Client: Which surface of the target, a DUF2787 domain-containing protein, does this minibinder cover?

Target: MNIIQYQALTLPADFYELLKMHAKDYQTQEVRFITLNFADPDYNAERGGFHPVEIGLSRQGDAWALSYFTDFAFYGRVMPELEREIDVHFQAQEVYSTFYGTRPLREVAGLVLLLLKNFLSYVAIDAYVVKVQAH

Starting binder: RRPFTLKDIYILIKQFLDWAIAFLSEIRDFLKSDLKESKDEEERRKLKEEIALAEEGIEGFKEQKKELLEAFK

Computed backbone of the complex, before any changes:
């Protein structure tokens, strides 16, 4: 499986290897989009846990491009709901957060790299159950 | 999932503190940018209060990180 190297920000090599490992068997000829969902089954609003992550890959010719990396969290005290916390849109080069809205990727690049570093560390300690969907 | 070790717990707490400091710093910087452009005195007062709260939070998390690092020496 070939994932196009992101040009706007150098991402960890382990991130690409992780995506290839989980998505390689889902790239049949008709598939145009792959989602990878990383979820901690123990995460809930009361006790906390590892925040869910979803990553989107879009087909681009014979290769795949990063579409998004979204981190979710429970918000609200009375009726907590799972909502986007940080939402990285690779093609638009934008990062959304409920706390500051949408900003250009270049302005928050350090935050994004830390998010990816922490995500990869959590994968390494088996924090998640992974679900992959092909569309 | 495997049981968490003491090393795992240390890493998790440190990573949480690193994230909290970084994220709150981005929020503070966003608020400072808003303050730089604001002309309304009441808006400026509220922004200054929010910035002060963010800076207090950042300092608190930094102190907790220092205590964590000293505890694991």
């Amino acid at each position: 499986m070939n994932i196009i190297q992101y040009q706007a920000l150098t991402l960890p090599a382990d991130f690409y290897e992780l995506l290839k490992m989980h998505a390689k068997d889902y790239q049949t000829q008709e598939v145009r989009f792959i989602t990878l969902n990383f979820a901690d089954p123990d995460y809930n609003a009361e006790r906390g846990g590892f925040h869910p992550v979803e990553i989107g890959l879009s087909r681009q010719g014979d290769a795949w491009a990063l579409s998004y990396f979204t981190d979710f969290a429970f918000y609200g005290r009375v009726m907590p709901e799972l909502e986007r916390e940080i939402d990285v849109h690779f093609q638009a080069q934008e990062v959304y957060s409920t706390f500051y809205g949408t900003r250009p990727l270049r302005e928050v690049a350090g935050l994004v790299l830390l998010l990816l570093k922490n995500f990869l560390s959590y994968v390494a300690i088996d924090a998640y159950v992974v679900k992959v969907q092909a569309h | 999932r495997r049981p968490f070790t003491l090393k795992d717990i240390y890493i998790l707490i440190k990573q949480f503190l690193d994230w909290a400091i970084a994220f709150l710093s981005e929020i503070r910087d966003f608020l400072k940018s808003d303050l730089k452009e604001s002309k309304d005195e009441e808006e400026r007062r509220k922004l200054k209060e929010e910035i002060a709260l963010a800076e207090e939070g950042i300092e608190g998390f930094k102190e907790q990180k220092k205590e964590l690092l000293e505890a694991f020496k």

Consultant: A largely hydrophobic helical face, including Leu111, Leu115, Tyr122 and Ile125, flanked by loops bearing Phe50, Phe99 and Tyr100. The binder lays its first helix along it, while its opening loop reaches the target's Asp40 and Asp42. Nothing here is measured; structures and binding outcomes alike are computed. Each trial is compared with the reference, the best design so far.

Client: Does Leu12Pro strengthen or weaken the complex?

Consultant: It is predicted to weaken it greatly. The binder's Leu12 nestles against the target's Phe50, Tyr122 and Ile125, whereas the variant has no reliable placement. Proline probably both disrupts the helix and gives up hydrophobic packing.

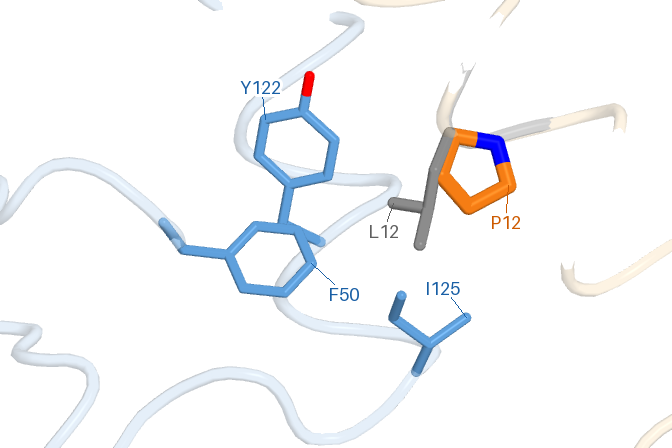
Leu12Pro is overlaid on the reference pose, with the old side chain gray, the new one orange, and target Phe50, Tyr122 and Ile125 blue. Each close-up shows one of several predicted models, with close polar atoms joined by dashes; the text follows the consensus of the predictions, so the two can differ.

Client: Might Leu12Glu be expected to bind more poorly?

Consultant: Yes, far poorer binding is expected. Leucine's contacts give way to an uncertain pose, plausibly because burying a charge in that greasy patch is costly.

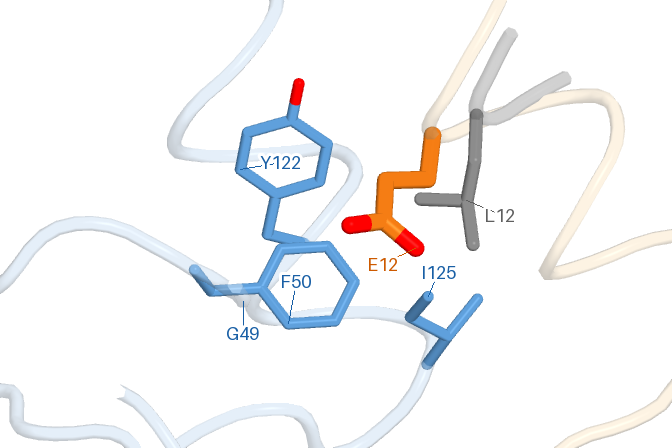
Leu12Glu appears beside target Phe50, Tyr122 and Ile125.

Client: Would Trp19Glu tighten or loosen the grip?

Consultant: Loosen it severely, by prediction. Trp19, midway along the binder's first helix, covers the target's Ile86, Leu111 and Leu115. With glutamate, no dependable pose emerges; a smaller, charged group presumably cannot replace that broad ring.

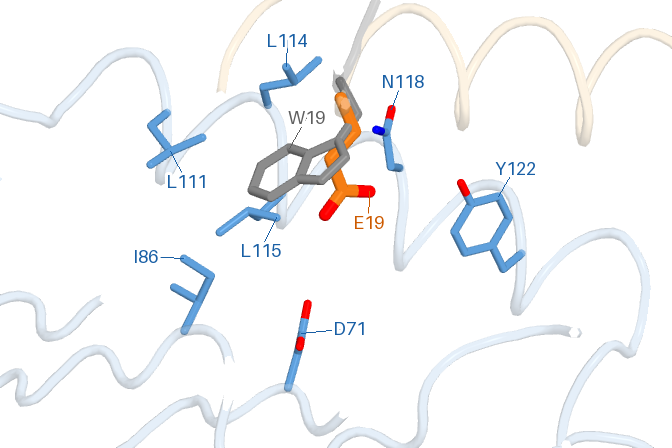
Trp19Glu is shown with target Ile86, Leu111 and Leu115.

Client: Is Arg2Glu with Leu12Phe an upgrade or a downgrade?

Consultant: A predicted downgrade. In the reference, the binder's loop residue Arg2 only grazes target Ile125, while Leu12 sits in its hydrophobic patch. The variant cannot be placed with confidence. Phenylalanine may be too bulky, but the charge reversal could also matter.

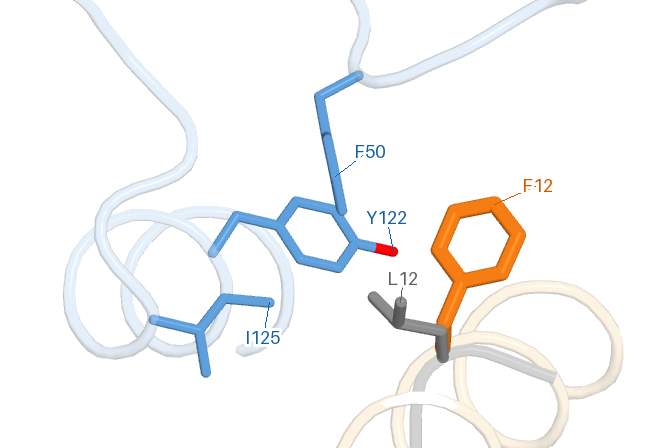
Leu12Phe appears among target Phe50, Tyr122 and Ile125.

Client: What is the verdict on Leu12Ile: tighter, looser or the same?

Consultant: Tighter, as modelled, and it becomes the reference. Isoleucine keeps the target's Phe50 and Ile125 but loses Tyr122, and the binder's Trp19 gains target Leu114. Branching nearer the backbone may let the helix settle more snugly.

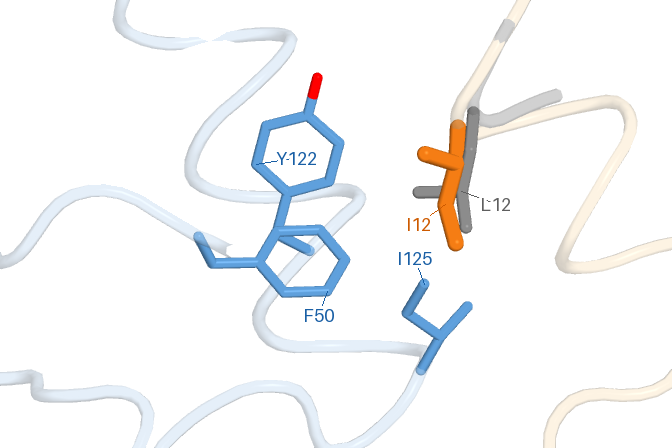
Leu12Ile is drawn with target Phe50, Tyr122 and Ile125.

Client: Is the binder worse than the reference after Arg1Tyr and Ile12Phe?

Consultant: Yes, it is predicted to bind much worse. The binder's Arg1 forms salt bridges with target Asp40 and Asp42, and Ile12 rests against target Phe50 and Ile125; the variant has no trustworthy pose. Lost charge, crowding or both could be responsible.

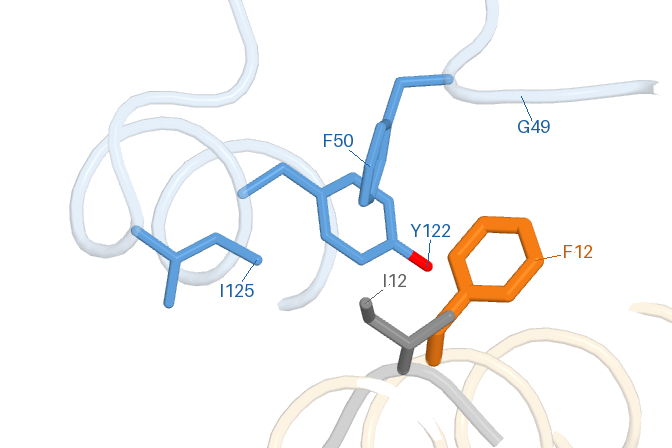
Ile12Phe is shown near target Phe50, Tyr122 and Ile125.

Client: Do Phe16Met and Ala22Leu strengthen or weaken the complex?

Consultant: They weaken it in the prediction. Binder position 16 only brushes target Tyr122 with either side chain, while Leu22 packs against target Leu111 and Leu114, which alanine hardly reaches. These contacts do not explain the loss.

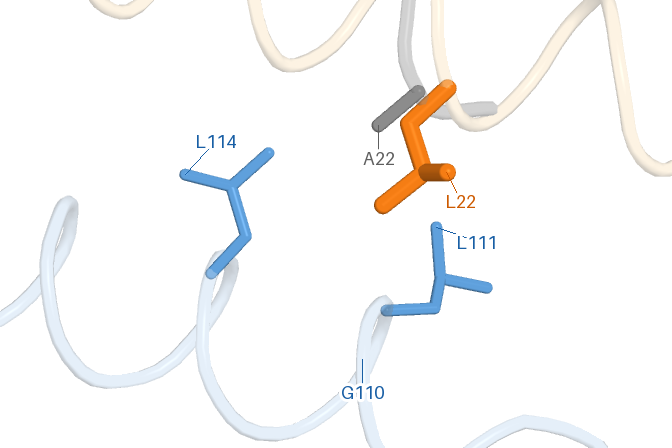
Ala22Leu appears beside target Gly110, Leu111 and Leu114.

Client: Might Phe30Tyr bind more poorly?

Consultant: No, similar binding is expected, and the reference stays. Either ring lies against the target's Tyr100, so the added hydroxyl seems to contribute little.

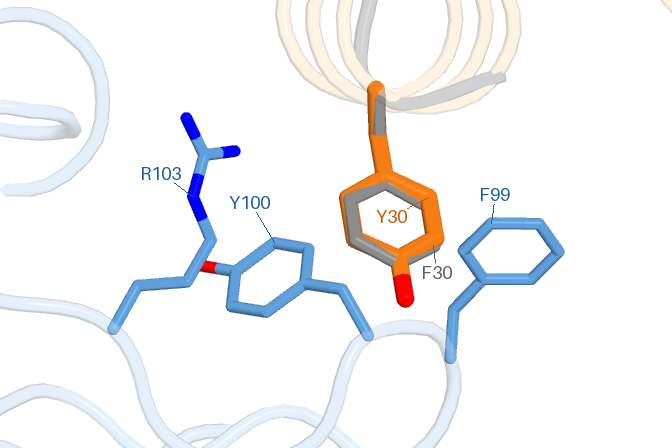
Phe30Tyr is drawn with target Phe99, Tyr100 and Arg103.

Client: Would Gln15Asn tighten or loosen the grip?

Consultant: Tighten it greatly, by prediction, making this the reference. Both residues sit against the target's Asn118 and Tyr122 and make a backbone hydrogen bond to Asn118. Asparagine actually loses a hydrogen bond to target Ser121, so the contacts offer no clear reason. Perhaps the shorter amide fits better between the helices.

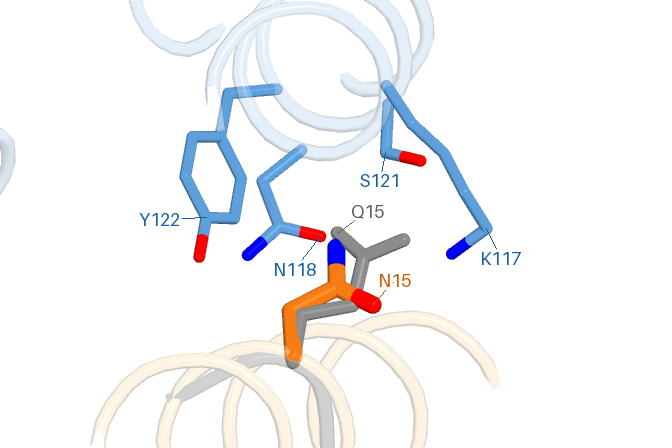
Gln15Asn is shown with target Lys117, Asn118, Ser121 and Tyr122.

Client: Is Arg2Tyr an upgrade or a downgrade?

Consultant: A large computed downgrade. Arginine only skims the target's Ile125 and Asp126, and tyrosine makes no lasting contact. Despite some gains elsewhere, the binder's Phe4 and Ile12 both lose target Phe50, and Asn15 loses its backbone bond to target Asn118. A loop residue may thus influence how the whole binder sits.

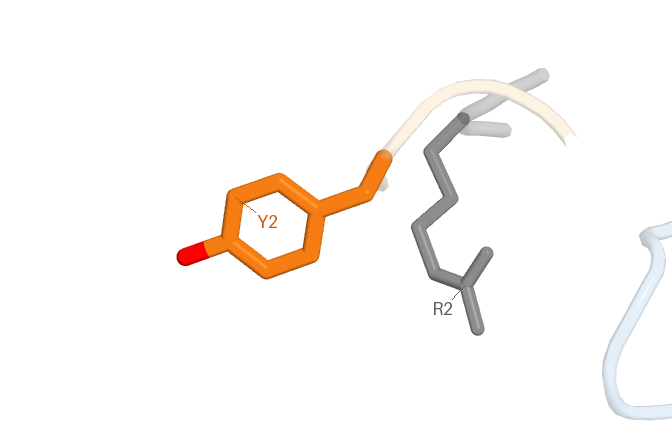
Arg2Tyr is shown with the old binder overlaid on the new pose and no target residue near enough to draw.

Client: What is the verdict on Arg1Ile with Asp18Pro: tighter, looser or the same?

Consultant: Much looser, as modelled. In this reference Arg1 leans on target Asp126 and Ala127; isoleucine merely grazes target Asp42. Binder position 18 scarcely meets target Leu114 either way, but Asn15 loses its hold on target Asn118. Proline may distort the helix, though its effect is not isolated.

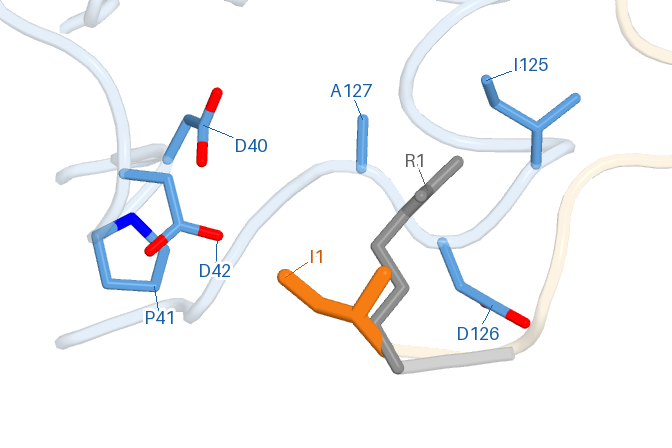
Arg1Ile appears near target Asp40, Asp42, Asp126 and Ala127.

Client: Is the binder worse after Ile12Val and Glu26Arg?

Consultant: Yes, far worse binding is predicted. Valine keeps target Ile125 but trades Phe50 for Ser121 and Tyr122. The binder's Glu26 pairs with target Arg103, whereas arginine bonds to the backbone of target Glu107. The binder's Phe4 also leaves target Phe50. Either altered packing or reversed charge could be at fault.

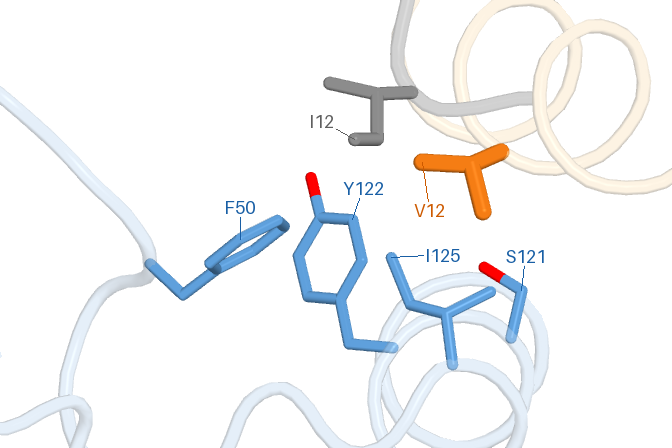
Ile12Val is drawn with target Phe50, Ser121, Tyr122 and Ile125.

Client: Do Asn15Ile and Ile27Gln strengthen or weaken the complex?

Consultant: They are expected to weaken it sharply. The binder's Asn15 meets target Asn118 and Tyr122, and Ile27 meets target Phe99, but the variant's placement is uncertain. One change removes an amide beside polar neighbours and the other puts one against an aromatic ring, so either may be a mismatch.

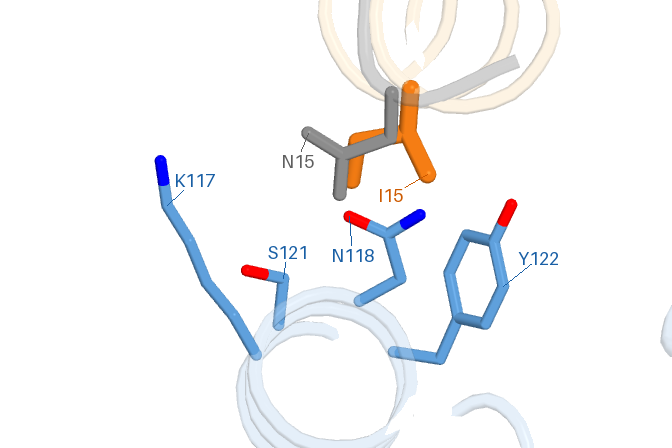
Asn15Ile appears beside target Asn118, Ser121 and Tyr122.

Client: Might Asn15His bind more poorly?

Consultant: Yes, much poorer binding is expected. Histidine keeps asparagine's contacts and adds hydrogen bonds to the target's Asn118 and Ser121, so contacts alone do not account for it. Since glutamine also trails asparagine, size may matter more here than extra bonds.

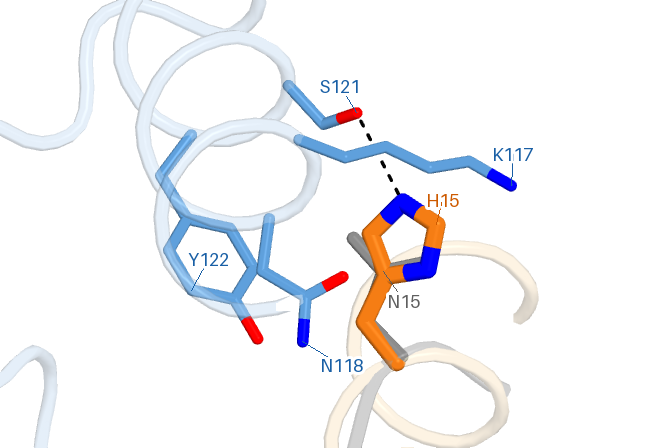
Asn15His is shown with target Asn118, Ser121 and Tyr122.

Client: Would Phe23Met with Glu26Val tighten or loosen the grip?

Consultant: Tighten it, by prediction, and both changes enter the reference. Methionine keeps the target's Phe99 and Leu111 and exchanges Ile86 for Tyr100. Valine gives up the salt bridge to target Arg103 and packs against Tyr100 and Leu111. Elsewhere, the binder's Arg2 gains a salt bridge to target Asp126. Better hydrophobic coverage around target Tyr100 may explain the gain, but neither change can be credited alone.

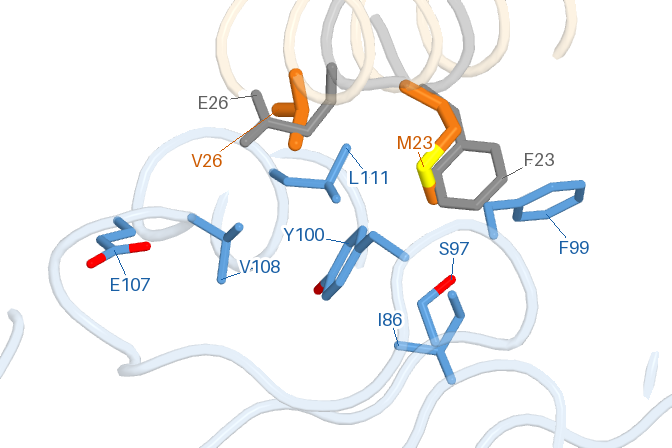
Phe23Met and Glu26Val appear among target Ile86, Phe99, Tyr100 and Leu111.

Client: Is Asp18Leu an upgrade or a downgrade?

Consultant: Neither; it is a predicted sideways move, so the binder keeps Asp18. Both side chains touch target Leu114, perhaps at an edge too exposed to reward a hydrophobic group.

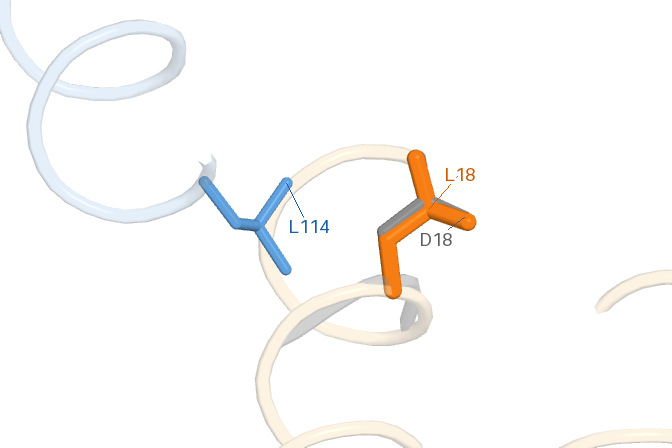
Asp18Leu is drawn beside target Leu114.

Client: What is the verdict on Arg1Lys: tighter, looser or the same?

Consultant: About the same, as computed, so arginine stays. Lysine keeps the salt bridge to target Asp42 but loses Asp40 and Phe50, while the binder's Phe4 gains target Ile125. Retaining a positive charge may be enough.

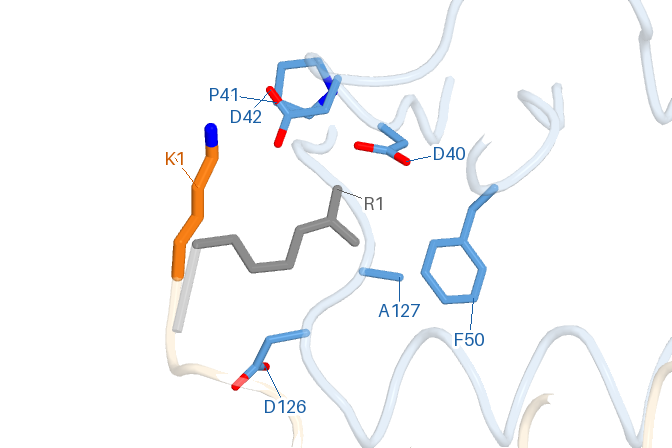
Arg1Lys is shown near target Asp40, Asp42 and Phe50.

Client: Which design is best overall?

Consultant: The one carrying Leu12Ile, Gln15Asn, Phe23Met and Glu26Val. It is predicted to bind far better than the start, with a confidently modelled interface.

Its sequence is: RRPFTLKDIYIIIKNFLDWAIAMLSVIRDFLKSDLKESKDEEERRKLKEEIALAEEGIEGFKEQKKELLEAFK

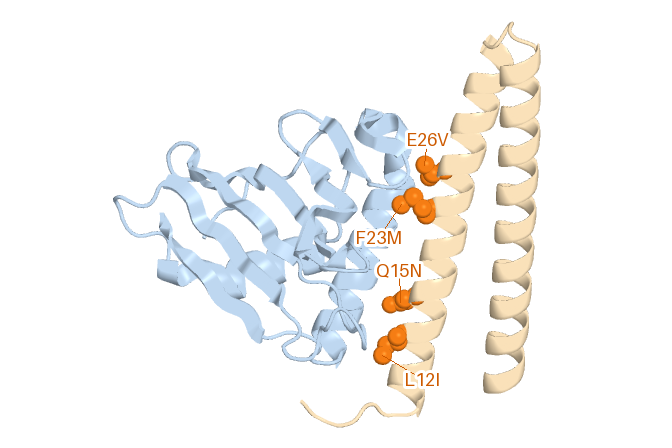
The whole complex shows the target in pale blue and the binder in pale orange, with side chains that differ from the start as orange spheres.

Client: What does this target want from a binder?

Consultant: The predictions favor a helix with a well-fitted hydrophobic face. On the binder, that means isoleucine at 12 against target Phe50 and Ile125, and tryptophan at 19 over target Ile86 and the nearby leucines. The binder's Met23, Val26 and Ile27, with phenylalanine or tyrosine at 30, cover the region around target Phe99 and Tyr100. Position 15 does best with a compact amide opposite target Asn118. In the opening loop, the predictions favor arginine or lysine at 1 and arginine at 2, near the target's aspartates.

They disfavor proline at binder position 12, glutamate at 12 or 19, larger polar residues at 15 and tyrosine at 2. Phenylalanine or valine at 12, proline at 18, arginine at 26 and glutamine at 27 are also suspect, though each appears only alongside another change. Extra contacts alone do not ensure better predicted binding.